Antibody Fv design against the UPF0102 protein HY58_16290 from Flavihumibacter

This site poses a problem of mixed charge. Two neighbouring arginines sit on an exposed strand, acidic residues lie close by, and between them are a small greasy patch and a loop with exposed backbone. A binder has to answer both signs of charge without leaving the greasy surface uncovered.

The target is the UPF0102 protein HY58_16290, and the sequence shown may be only one domain of it. The binder is an antibody Fv. The prefix H: marks its heavy chain and L: its light chain, while target residues carry no prefix. Numbers run sequentially along each chain and do not follow an antibody numbering scheme.

Target sequence: MRIHLDTGRSGEKLAAEWLSQRGYTILACNWKYGRKEIDIIASLDNILHFIEVKTRRGHGFGMPEEQVTRKKLKNIKTAAEAYLETFPQWRRVQFDIVSIIYAPGGHNIQLLEDIS

Starting design: VH: QVQLVQSGAEVKKPGASVKVSCKASGYTFTDYAIVWVRQAPGQGLEWMGDLYLKRGKAFYSENFKGRVTMTRDTSTSTVYMELSSLRSEDTAVYYCARLVNEENYLDHWGQGTLVTVSS VL: DIQMTQSPSSLSASVGDRVTITCQASQDINNYLSWYQQKPGKAPKLLIYYANNLEDGVPSRFSGSGSGQDYTLTISSLQPEDFATYYCLQDSPESMTFGQGTKLEIK

In silico complex, binder last:
């Protein structure tokens, strides 16, 4: 039986590390409220960021925010409201997408801000 | 001593734009957001928006229909508010104020800038 | 947006009186409420932050109280320099909202 070595790296872990290198403070990953989840919660400059991580392979598809449905966005906002009830000190929030595009030879990470 | 010093009074015609400046001193400029508030004659205080200064991110009141833009120049410690497509009901005193983020209050205010919009 | 209802809109009082002004928010604002005094021709001045903390240099006759949706500014013994307009302010992720103001006049 051959044992595969998993890289252990999810798109969300890669996104969190990428954001941290850019000065974001990572407050939570995979934050759950009931059946809803926020992939990454982070702060920068006293602004709270609720971040959806989207991955894709290859080329030619539209922008990752084009794949965020109205229902998905509503679910993220509902979970964010619950987070803010628990942590009411935050006055300004922003919803963002971290896009990870896997291609031969590596990946490209892009932050798309203020998708609400 | 914290100071916010605003540009002088302006008289404008309907349809024009105005750009009000607010120069900060006495503290680390980028550690605090700046809020813009206006007050029409005989009226209360109306929030216009706020600007976070490290990355230049603004949050605007929906009441201004995309007519307001807030910017900063970190090299001069100055914040700007530009209001376009002016109407007579935009006649007001415009204030900048420093926001303390931890408890969400405005601890220092500029002296105000009167903008008069008249034909 | 959170609505702020400030009461009363105006008030006549005499020097030495105890005065209360209230603000009611349309939802819980978790004590993120501040009080400001404004005299004619002047910028507003901070009095109280985080519902009940007195700003440095503000006389101790001013106090704030309340929680949740209901907040009160009290002036325990009115002085001549206290005749002004008073505003509450709440700040939330959606917007920053002032009460409509309370004009405090000499009776």
């Amino acid at each position: 039986m051959r044992i595969h070595l998993d890289t252990g790296r999810s798109g969300e872990k890669l996104a969190a590390e990428w954001l941290s290198q850019r000065g974001y403070t990572i407050l939570a990953c995979n934050w759950k409220y009931g059946r809803k989840e926020i992939d990454i919660i982070a702060s920068l400059d006293n602004i709270l960021h609720f971040i959806e991580v989207k991955t894709r392979r290859g080329h030619g598809f539209g922008m990752p925010e084009e794949q965020v449905t109205r229902k998905k966005l509503k679910n993220i906002k509902t979970a964010a409201e619950a987070y803010l009830e628990t942590f009411p000190q935050w006055r300004r929030v922003q919803f963002d997408i971290v896009s990870i595009i896997y291609a031969p030879g590596g990946h490209n990470i892009q932050l798309l801000e203020d998708i609400s | 001593q914290v100071q916010l010093v605003q540009s002088g009074a302006e008289v404008k015609k309907p349809g024009a734009s105005v750009k009000v400046s607010c120069k900060a001193s006495g503290y680390t400029f980028t550690d605090y957001a700046i809020v813009w508030v206006r007050q029409a004659p005989g009226q209360g205080l109306e929030w216009m928006g706020d600007l976070y200064l490290k990355r230049g991110k603004a949050f605007y009141s929906e009441n201004f229909k995309g007519r307001v833009t807030m910017t900063r120049d970190t090299s001069t410690s100055t914040v700007y508010m530009e209001l376009s497509s002016l109407r007579s009901e935009d006649t007001a005193v415009y204030y900048c104020a420093r926001l303390v983020n931890e408890e969400n209050y405005l601890d220092h205010w500029g002296q105000g800038t009167l903008v008069t919009v008249s034909s | 947006d959170i609505q702020m209802t400030q009461s009363p809109s105006s008030l006549s009082a005499s020097v030495g009186d105890r005065v209360t002004i209230t603000c009611q928010a349309s939802q819980d604002i978790n004590n993120y409420l501040s009080w400001y005094q404004q005299k004619p021709g002047k910028a507003p001045k901070l009095l109280i932050y985080y519902a009940n903390n007195l700003e440095d240099g503000v006389p101790s006759r001013f106090s704030g109280s309340g929680s949740g949706q209901d907040y009160t500014l009290t002036i325990s013994s009115l002085q001549p320099e206290d005749f002004a307009t008073y505003y509450c302010l709440q700040d939330s992720p959606e917007s920053m909202t002032f009460g409509q103001g309370t004009k405090l006049e000499i009776k």

All structures here are computed models, and each reported change in binding comes from the interface score a structure prediction model gave that variant; nothing was measured.

In the starting model, H:Asp50 and L:Asp91 formed salt bridges with Arg91 and Arg92. H:Lys57 paired with Asp114, and H:Phe59 covered Ile47 and Arg92. L:Tyr32 and L:Pro93 lay against the loop and helix beside the arginines. Each step below mutated the best design so far, beginning with this one.

1. Step 1 combined H:Phe59 to Leu with L:Ser95 to Val. The pair was far inferior by the score, and the starting design stayed the best. H:Phe59 had packed against Ile47 and Arg92, whereas L:Ser95 had only grazed Arg92. The variant had no reliably placed interface, so its new contacts are unknown. Losing the aromatic ring may have mattered, but the pair was not separated.

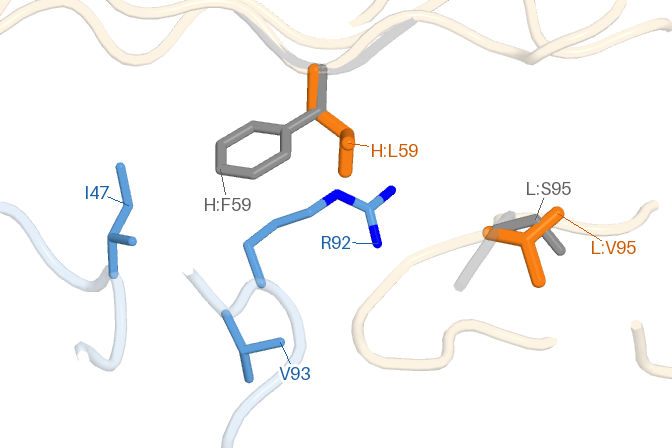
H:Phe59 to Leu and L:Ser95 to Val laid onto the earlier pose near Ile47, Arg92 and Val93, with old side chains gray, new ones orange and target residues blue. The close-ups each come from a single predicted structure, whose polar contacts are dashed; the description keeps to bonds found in a majority of the models.

2. Step 2 made H:Asp50 to Leu and H:Lys57 to Ser together. This variant was predicted to bind far worse and was dropped. H:Asp50 had held salt bridges with Arg91 and Arg92; H:Lys57 had paired with Asp114 and packed on Ile47. Both mutations removed a charge that faced its opposite, a likely reason for the loss, though the model gave no dependable view of the new interface.

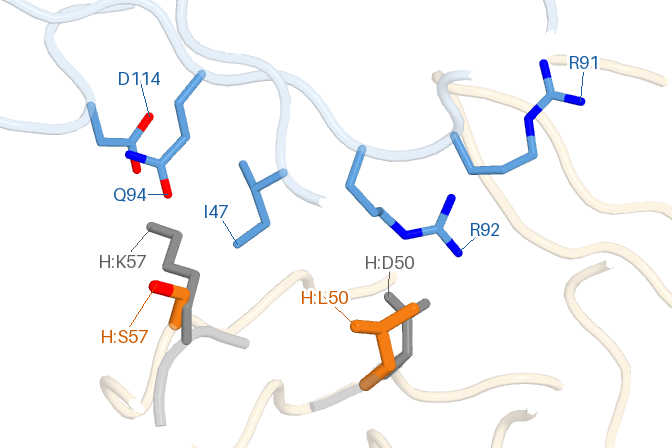
H:Lys57 to Ser and H:Asp50 to Leu near Ile47, Arg91, Arg92, Gln94 and Asp114.

3. In step 3 the mutations were H:Asn101 to Ser and L:Asp91 to Asn. By the score the result was far inferior, so nothing was carried forward. L:Asp91 had formed salt bridges with both arginines, and H:Asn101 had packed on Asn46. Asparagine is close to aspartate in size but neutral, so the missing charge may have contributed. The share of each mutation is unknown.

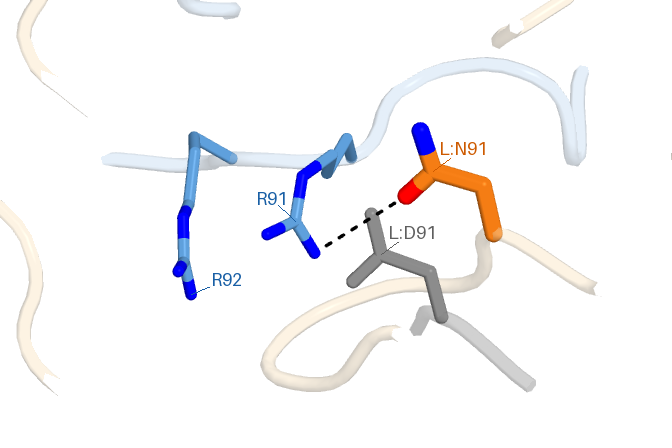
L:Asp91 to Asn beside Arg91 and Arg92.

4. Step 4 tested H:Phe59 to Asn alone. It was predicted to bind far worse, and the best design so far did not change. With no partner mutation, the loss belongs to this position. The phenylalanine had lain over Ile47 and Arg92; asparagine is smaller, polar and has no ring, so it probably covered that surface poorly. The variant's own contacts could not be placed with confidence.

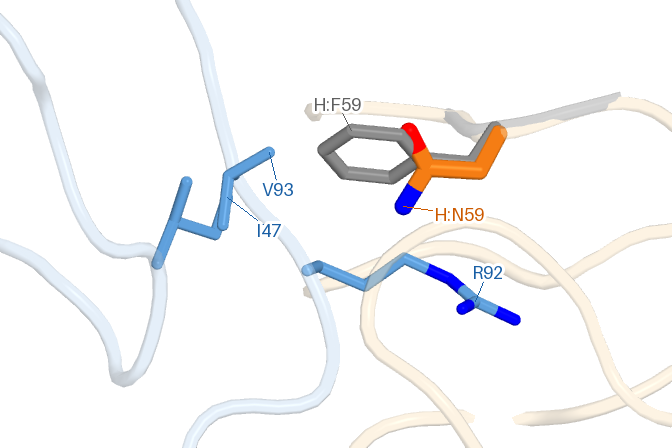
H:Phe59 to Asn laid onto the earlier pose near Ile47, Arg92 and Val93.

5. Step 5 paired H:Asp50 to Trp with L:Ser92 to Tyr. The variant scored far below the best design so far and was set aside. H:Asp50 had bridged Arg91 and Arg92, while L:Ser92 had used its backbone to hydrogen-bond Arg92. Tryptophan carries no negative charge for the arginines, which may explain part of the loss. How much the tyrosine added cannot be told.

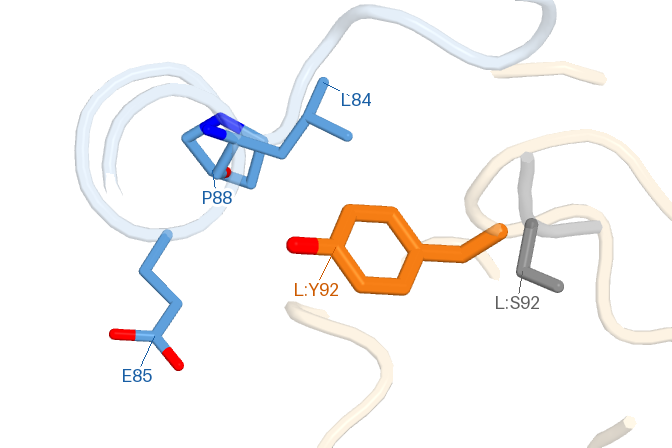
L:Ser92 to Tyr laid onto the earlier pose near Leu84, Glu85 and Pro88.

6. Step 6 changed H:Leu99 to Tyr and L:Tyr32 to Phe. Binding was predicted to be far worse, and the pair was not kept. H:Leu99 had packed on Arg91, and L:Tyr32 on Pro88 and Gln89. The second mutation removed only a hydroxyl with no listed hydrogen bond. These contacts do not explain so large a drop, and the new interface was not confidently modelled.

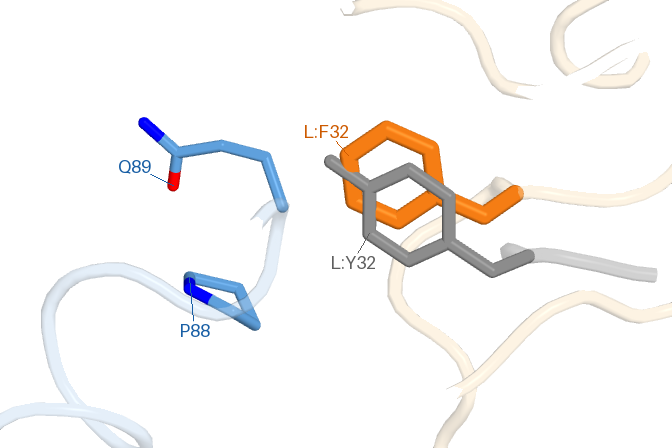
L:Tyr32 to Phe beside Pro88 and Gln89.

7. Step 7 was the single mutation L:Glu94 to Lys. It was superior by the score and became the best design so far. Neither the old glutamate nor the new lysine held a steady contact with the target in the models compared. The mutation reversed a charge at the edge of the interface, but the contacts offer no explanation for the gain.

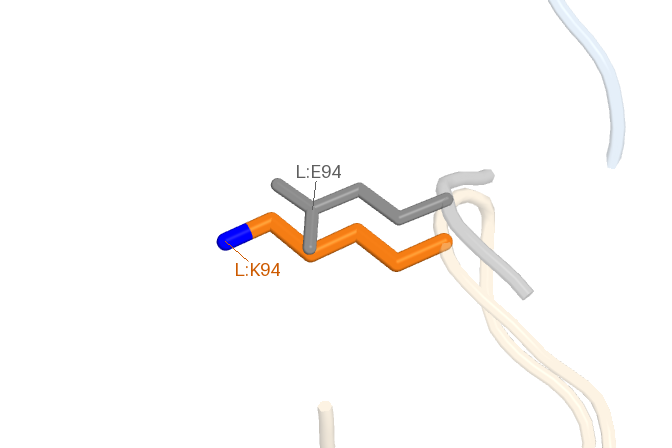
L:Glu94 to Lys, with no target residue close enough to be drawn.

8. Step 8 introduced H:Lys54 to Tyr and H:Leu99 to Tyr. The variant was predicted to bind far worse, leaving the step 7 design in place. H:Lys54 had packed on Asp45 and hydrogen-bonded it through its backbone; H:Leu99 had packed on Arg91. Removing a positive charge beside an acid may have hurt, but H:Leu99 to Tyr had now appeared in two losing pairs and could share the blame.

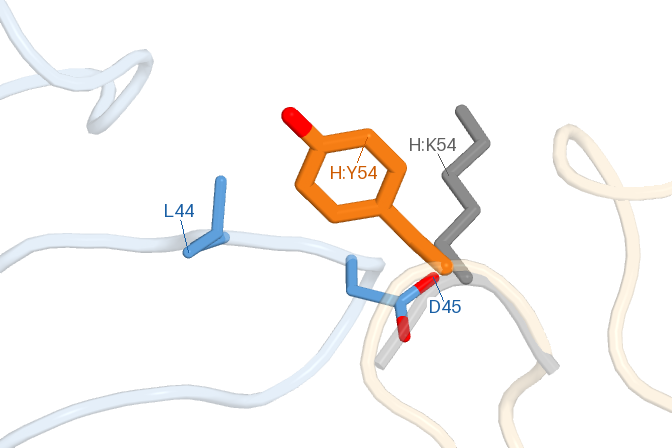
H:Lys54 to Tyr near Leu44 and Asp45.

9. Step 9 joined H:Asn101 to Asp with H:Asn104 to Arg. The pair was superior by the score and was carried forward as the new best. H:Asp101 kept its packing on Asn46 and added Arg91. H:Arg104 still packed on Arg91, and its side chain now hydrogen-bonded the backbone of Pro88, Gln89 and Trp90. H:Arg55 also gained a salt bridge with Asp45 and hydrogen bonds to His49 and the backbone of Leu44. The long, polar arginine at 104 plausibly helped, though the two mutations were never tested apart.

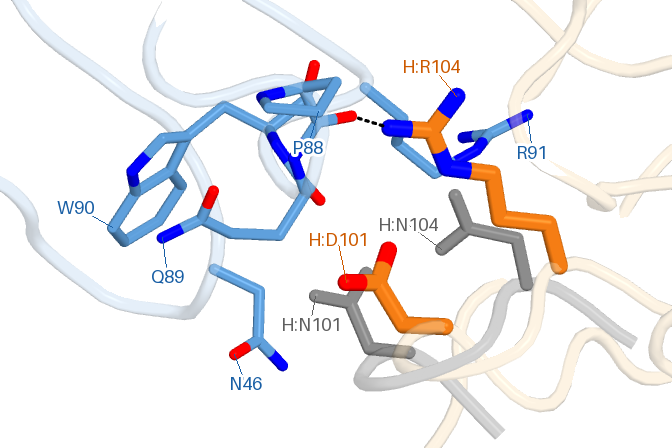
H:Asn104 to Arg and H:Asn101 to Asp near Asn46, Pro88, Gln89, Trp90 and Arg91.

10. Step 10 was H:Lys57 to His. Alone, it was predicted to bind far worse and was rejected. Histidine still packed on Ile47 and hydrogen-bonded Gln94 and Glu113, but the salt bridge with Asp114 was gone. Elsewhere, H:Asp50 lost its salt bridge with Arg91, and H:Arg55 lost one with Glu113. The likely reason is that histidine, mostly neutral, could not replace lysine's full charge.

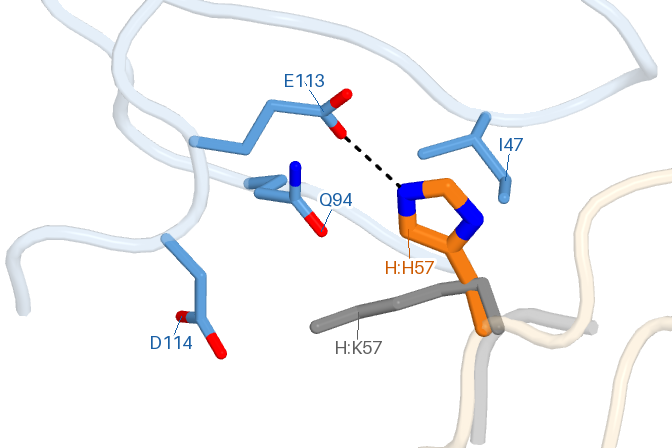
H:Lys57 to His near Ile47, Gln94, Glu113 and Asp114.

11. Step 11 put H:Asp50 to Leu together with H:Leu99 to Trp. It was far inferior by the score, and the step 9 design remained the best. H:Asp50 had bridged both arginines, and H:Leu99 had packed on Arg91. As at this position before, the replacement lacked a negative charge, a probable but unisolated cause. No trustworthy contacts were available for the variant.

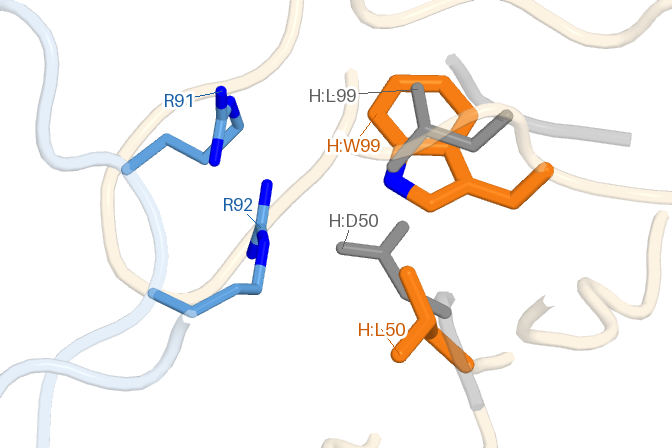
H:Asp50 to Leu and H:Leu99 to Trp near Arg91 and Arg92.

12. In step 12, H:Lys57 to Phe was tried by itself. The prediction was far worse binding, so the lysine stayed. It had packed on Ile47 while forming a salt bridge with Asp114. Phenylalanine could in principle suit the isoleucine but offers the acid no charge, which probably outweighed any greasy contact. The model did not settle on an interface that could test this.

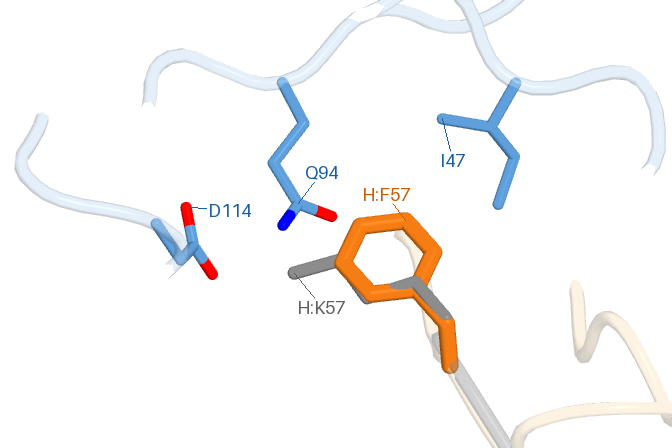
H:Lys57 to Phe laid onto the earlier pose near Ile47, Gln94 and Asp114.

13. Step 13 changed H:Leu99 to Asn and L:Tyr32 to Leu. This variant was far inferior by the score and went no further. H:Asn99 kept the packing on Arg91 and added a hydrogen bond to it. L:Leu32, however, lost the tyrosine's packing on Gln89 and made only slight contact with Pro88. L:Pro93 also lost its backbone hydrogen bond to Arg92. The smaller, ringless leucine may have weakened the light-chain side, but the pair leaves this open.

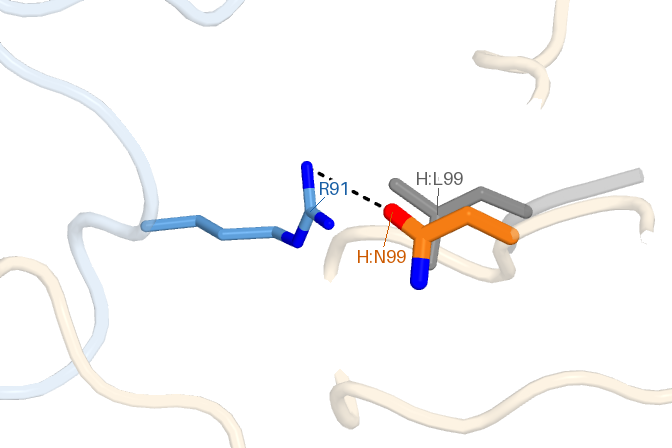
H:Leu99 to Asn beside Arg91.

14. Step 14 combined H:Phe59 to Pro with H:Arg104 to Gln. It was predicted to bind far worse, and the best design so far was kept. H:Phe59 had covered Ile47 and Arg92; H:Arg104 had hydrogen-bonded the backbone of Pro88, Gln89 and Trp90. Proline lacks the aromatic ring and glutamine is shorter than arginine, so either could have cost contact. The new interface was too uncertain to show which.

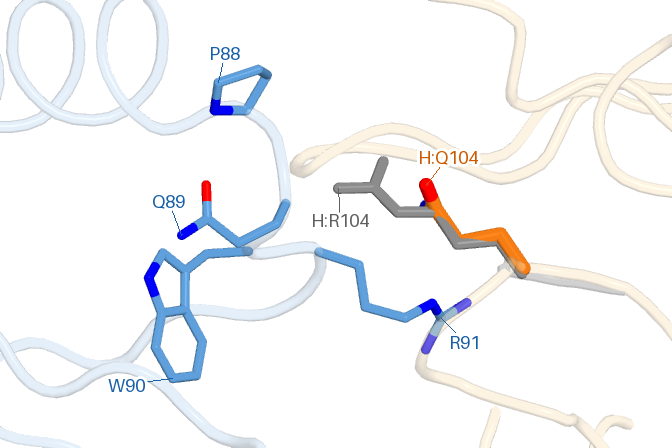
H:Arg104 to Gln laid onto the earlier pose near Pro88, Gln89, Trp90 and Arg91.

15. Step 15 brought in H:Leu99 to Phe and L:Pro93 to Tyr. The variant was predicted to bind better and replaced the step 9 design as the best so far. H:Phe99 packed on Arg91, as leucine had. L:Pro93 had packed on Leu84 and hydrogen-bonded Arg92 through its backbone; L:Tyr93 instead packed on Leu84, Glu85 and Arg91 and hydrogen-bonded Glu85. The larger, aromatic yet polar tyrosine is a plausible source of the gain, but the pair was not separated.

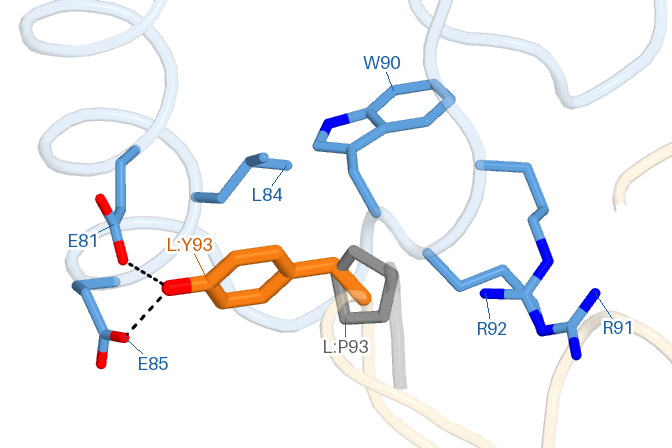
L:Pro93 to Tyr near Glu81, Leu84, Glu85, Trp90, Arg91 and Arg92.

16. Step 16 tested H:Arg55 to Lys with L:Ser92 to Ile. The pair was inferior by the score and was not adopted. H:Lys55 kept the packing on Leu44 and the salt bridge with Glu113 and gained a hydrogen bond to Tyr24, but lost the arginine's links to Asp45, His49 and the backbone of Leu44. L:Ile92 lost the backbone hydrogen bond to Arg92. Lysine has the same charge but fewer polar groups, which may account for part of the loss.

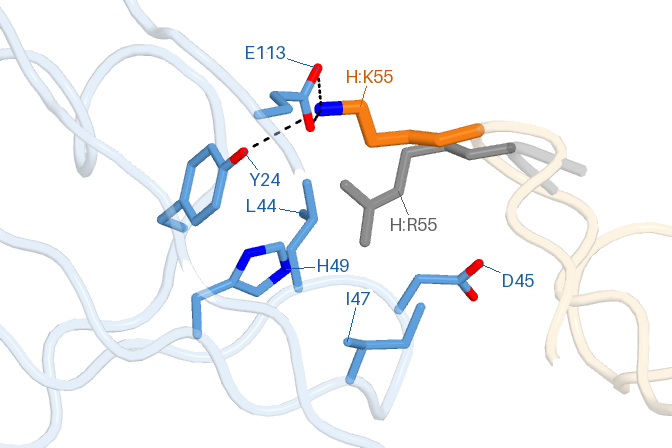
H:Arg55 to Lys near Tyr24, Leu44, Asp45, Ile47, His49 and Glu113.

17. Step 17 was H:Arg55 to Leu alone. It was predicted to bind far worse, and the step 15 design was retained. Leucine packed on Leu44 and Asp45 and hydrogen-bonded Asp45 through its backbone. It lost the salt bridges with Asp45 and Glu113 and the side-chain hydrogen bonds to His49 and the backbone of Leu44. A neutral, greasy side chain probably could not repay those polar contacts.

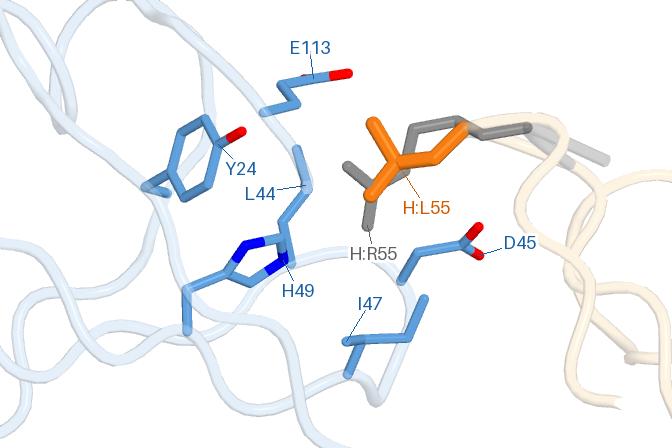
H:Arg55 to Leu near Tyr24, Leu44, Asp45, Ile47, His49 and Glu113.

The overall best was therefore the step 15 design, predicted to bind far better than the start. It carried H:Leu99 to Phe, H:Asn101 to Asp, H:Asn104 to Arg, L:Pro93 to Tyr and L:Glu94 to Lys. Its interface was modelled with confidence, and L:Lys94 there formed a salt bridge with Glu85.

Final design: VH: QVQLVQSGAEVKKPGASVKVSCKASGYTFTDYAIVWVRQAPGQGLEWMGDLYLKRGKAFYSENFKGRVTMTRDTSTSTVYMELSSLRSEDTAVYYCARFVDEERYLDHWGQGTLVTVSS VL: DIQMTQSPSSLSASVGDRVTITCQASQDINNYLSWYQQKPGKAPKLLIYYANNLEDGVPSRFSGSGSGQDYTLTISSLQPEDFATYYCLQDSYKSMTFGQGTKLEIK

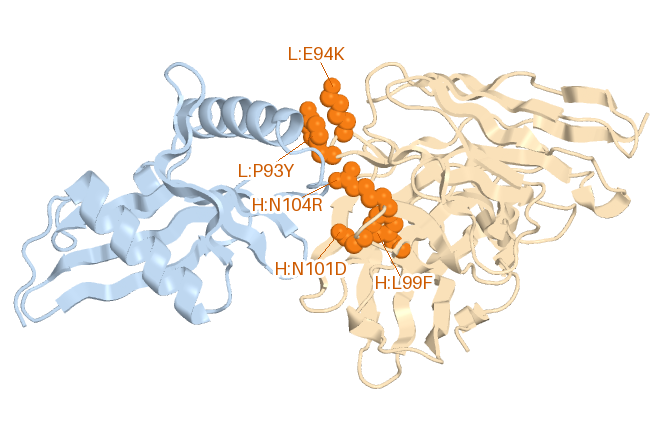
The whole final complex, with the target pale blue, the binder pale orange and the side chains that differ from the start shown as orange spheres.

What this target wants from a binder

The predictions favor matching each charge on the target with its opposite. Arg91 and Arg92 call for acids, supplied by H:Asp50 and L:Asp91. Every neutral replacement there lost heavily, though always beside a second mutation. Across the site, Asp114 favors a lysine at H:57: histidine and phenylalanine each failed alone, and serine failed in a pair. Arginine suits H:55, where it reaches Asp45, Glu113, His49 and the backbone of Leu44. Leucine alone was much worse there, and lysine was worse in a pair.

Ile47 and Arg92 favor a phenylalanine at H:59. Asparagine failed alone, and leucine and proline failed in pairs. The exposed backbone from Pro88 to Trp90 appears to suit a long, polar arginine at H:104, and Glu85 a tyrosine at L:93 and a lysine at L:94. Of these three, only the lysine was shown to help by itself.

Other positions are less settled. At H:99, phenylalanine came with a gain, while tyrosine, tryptophan and asparagine came with losses, always in pairs, so an aromatic ring there is no guarantee. Tyrosine at L:32, serine at L:92 and lysine at H:54 are best kept for now, since their replacements appeared only in losing pairs. Above all, the predictions advise against neutralizing a charge that already faces its opposite, or giving up the aromatic ring at H:59.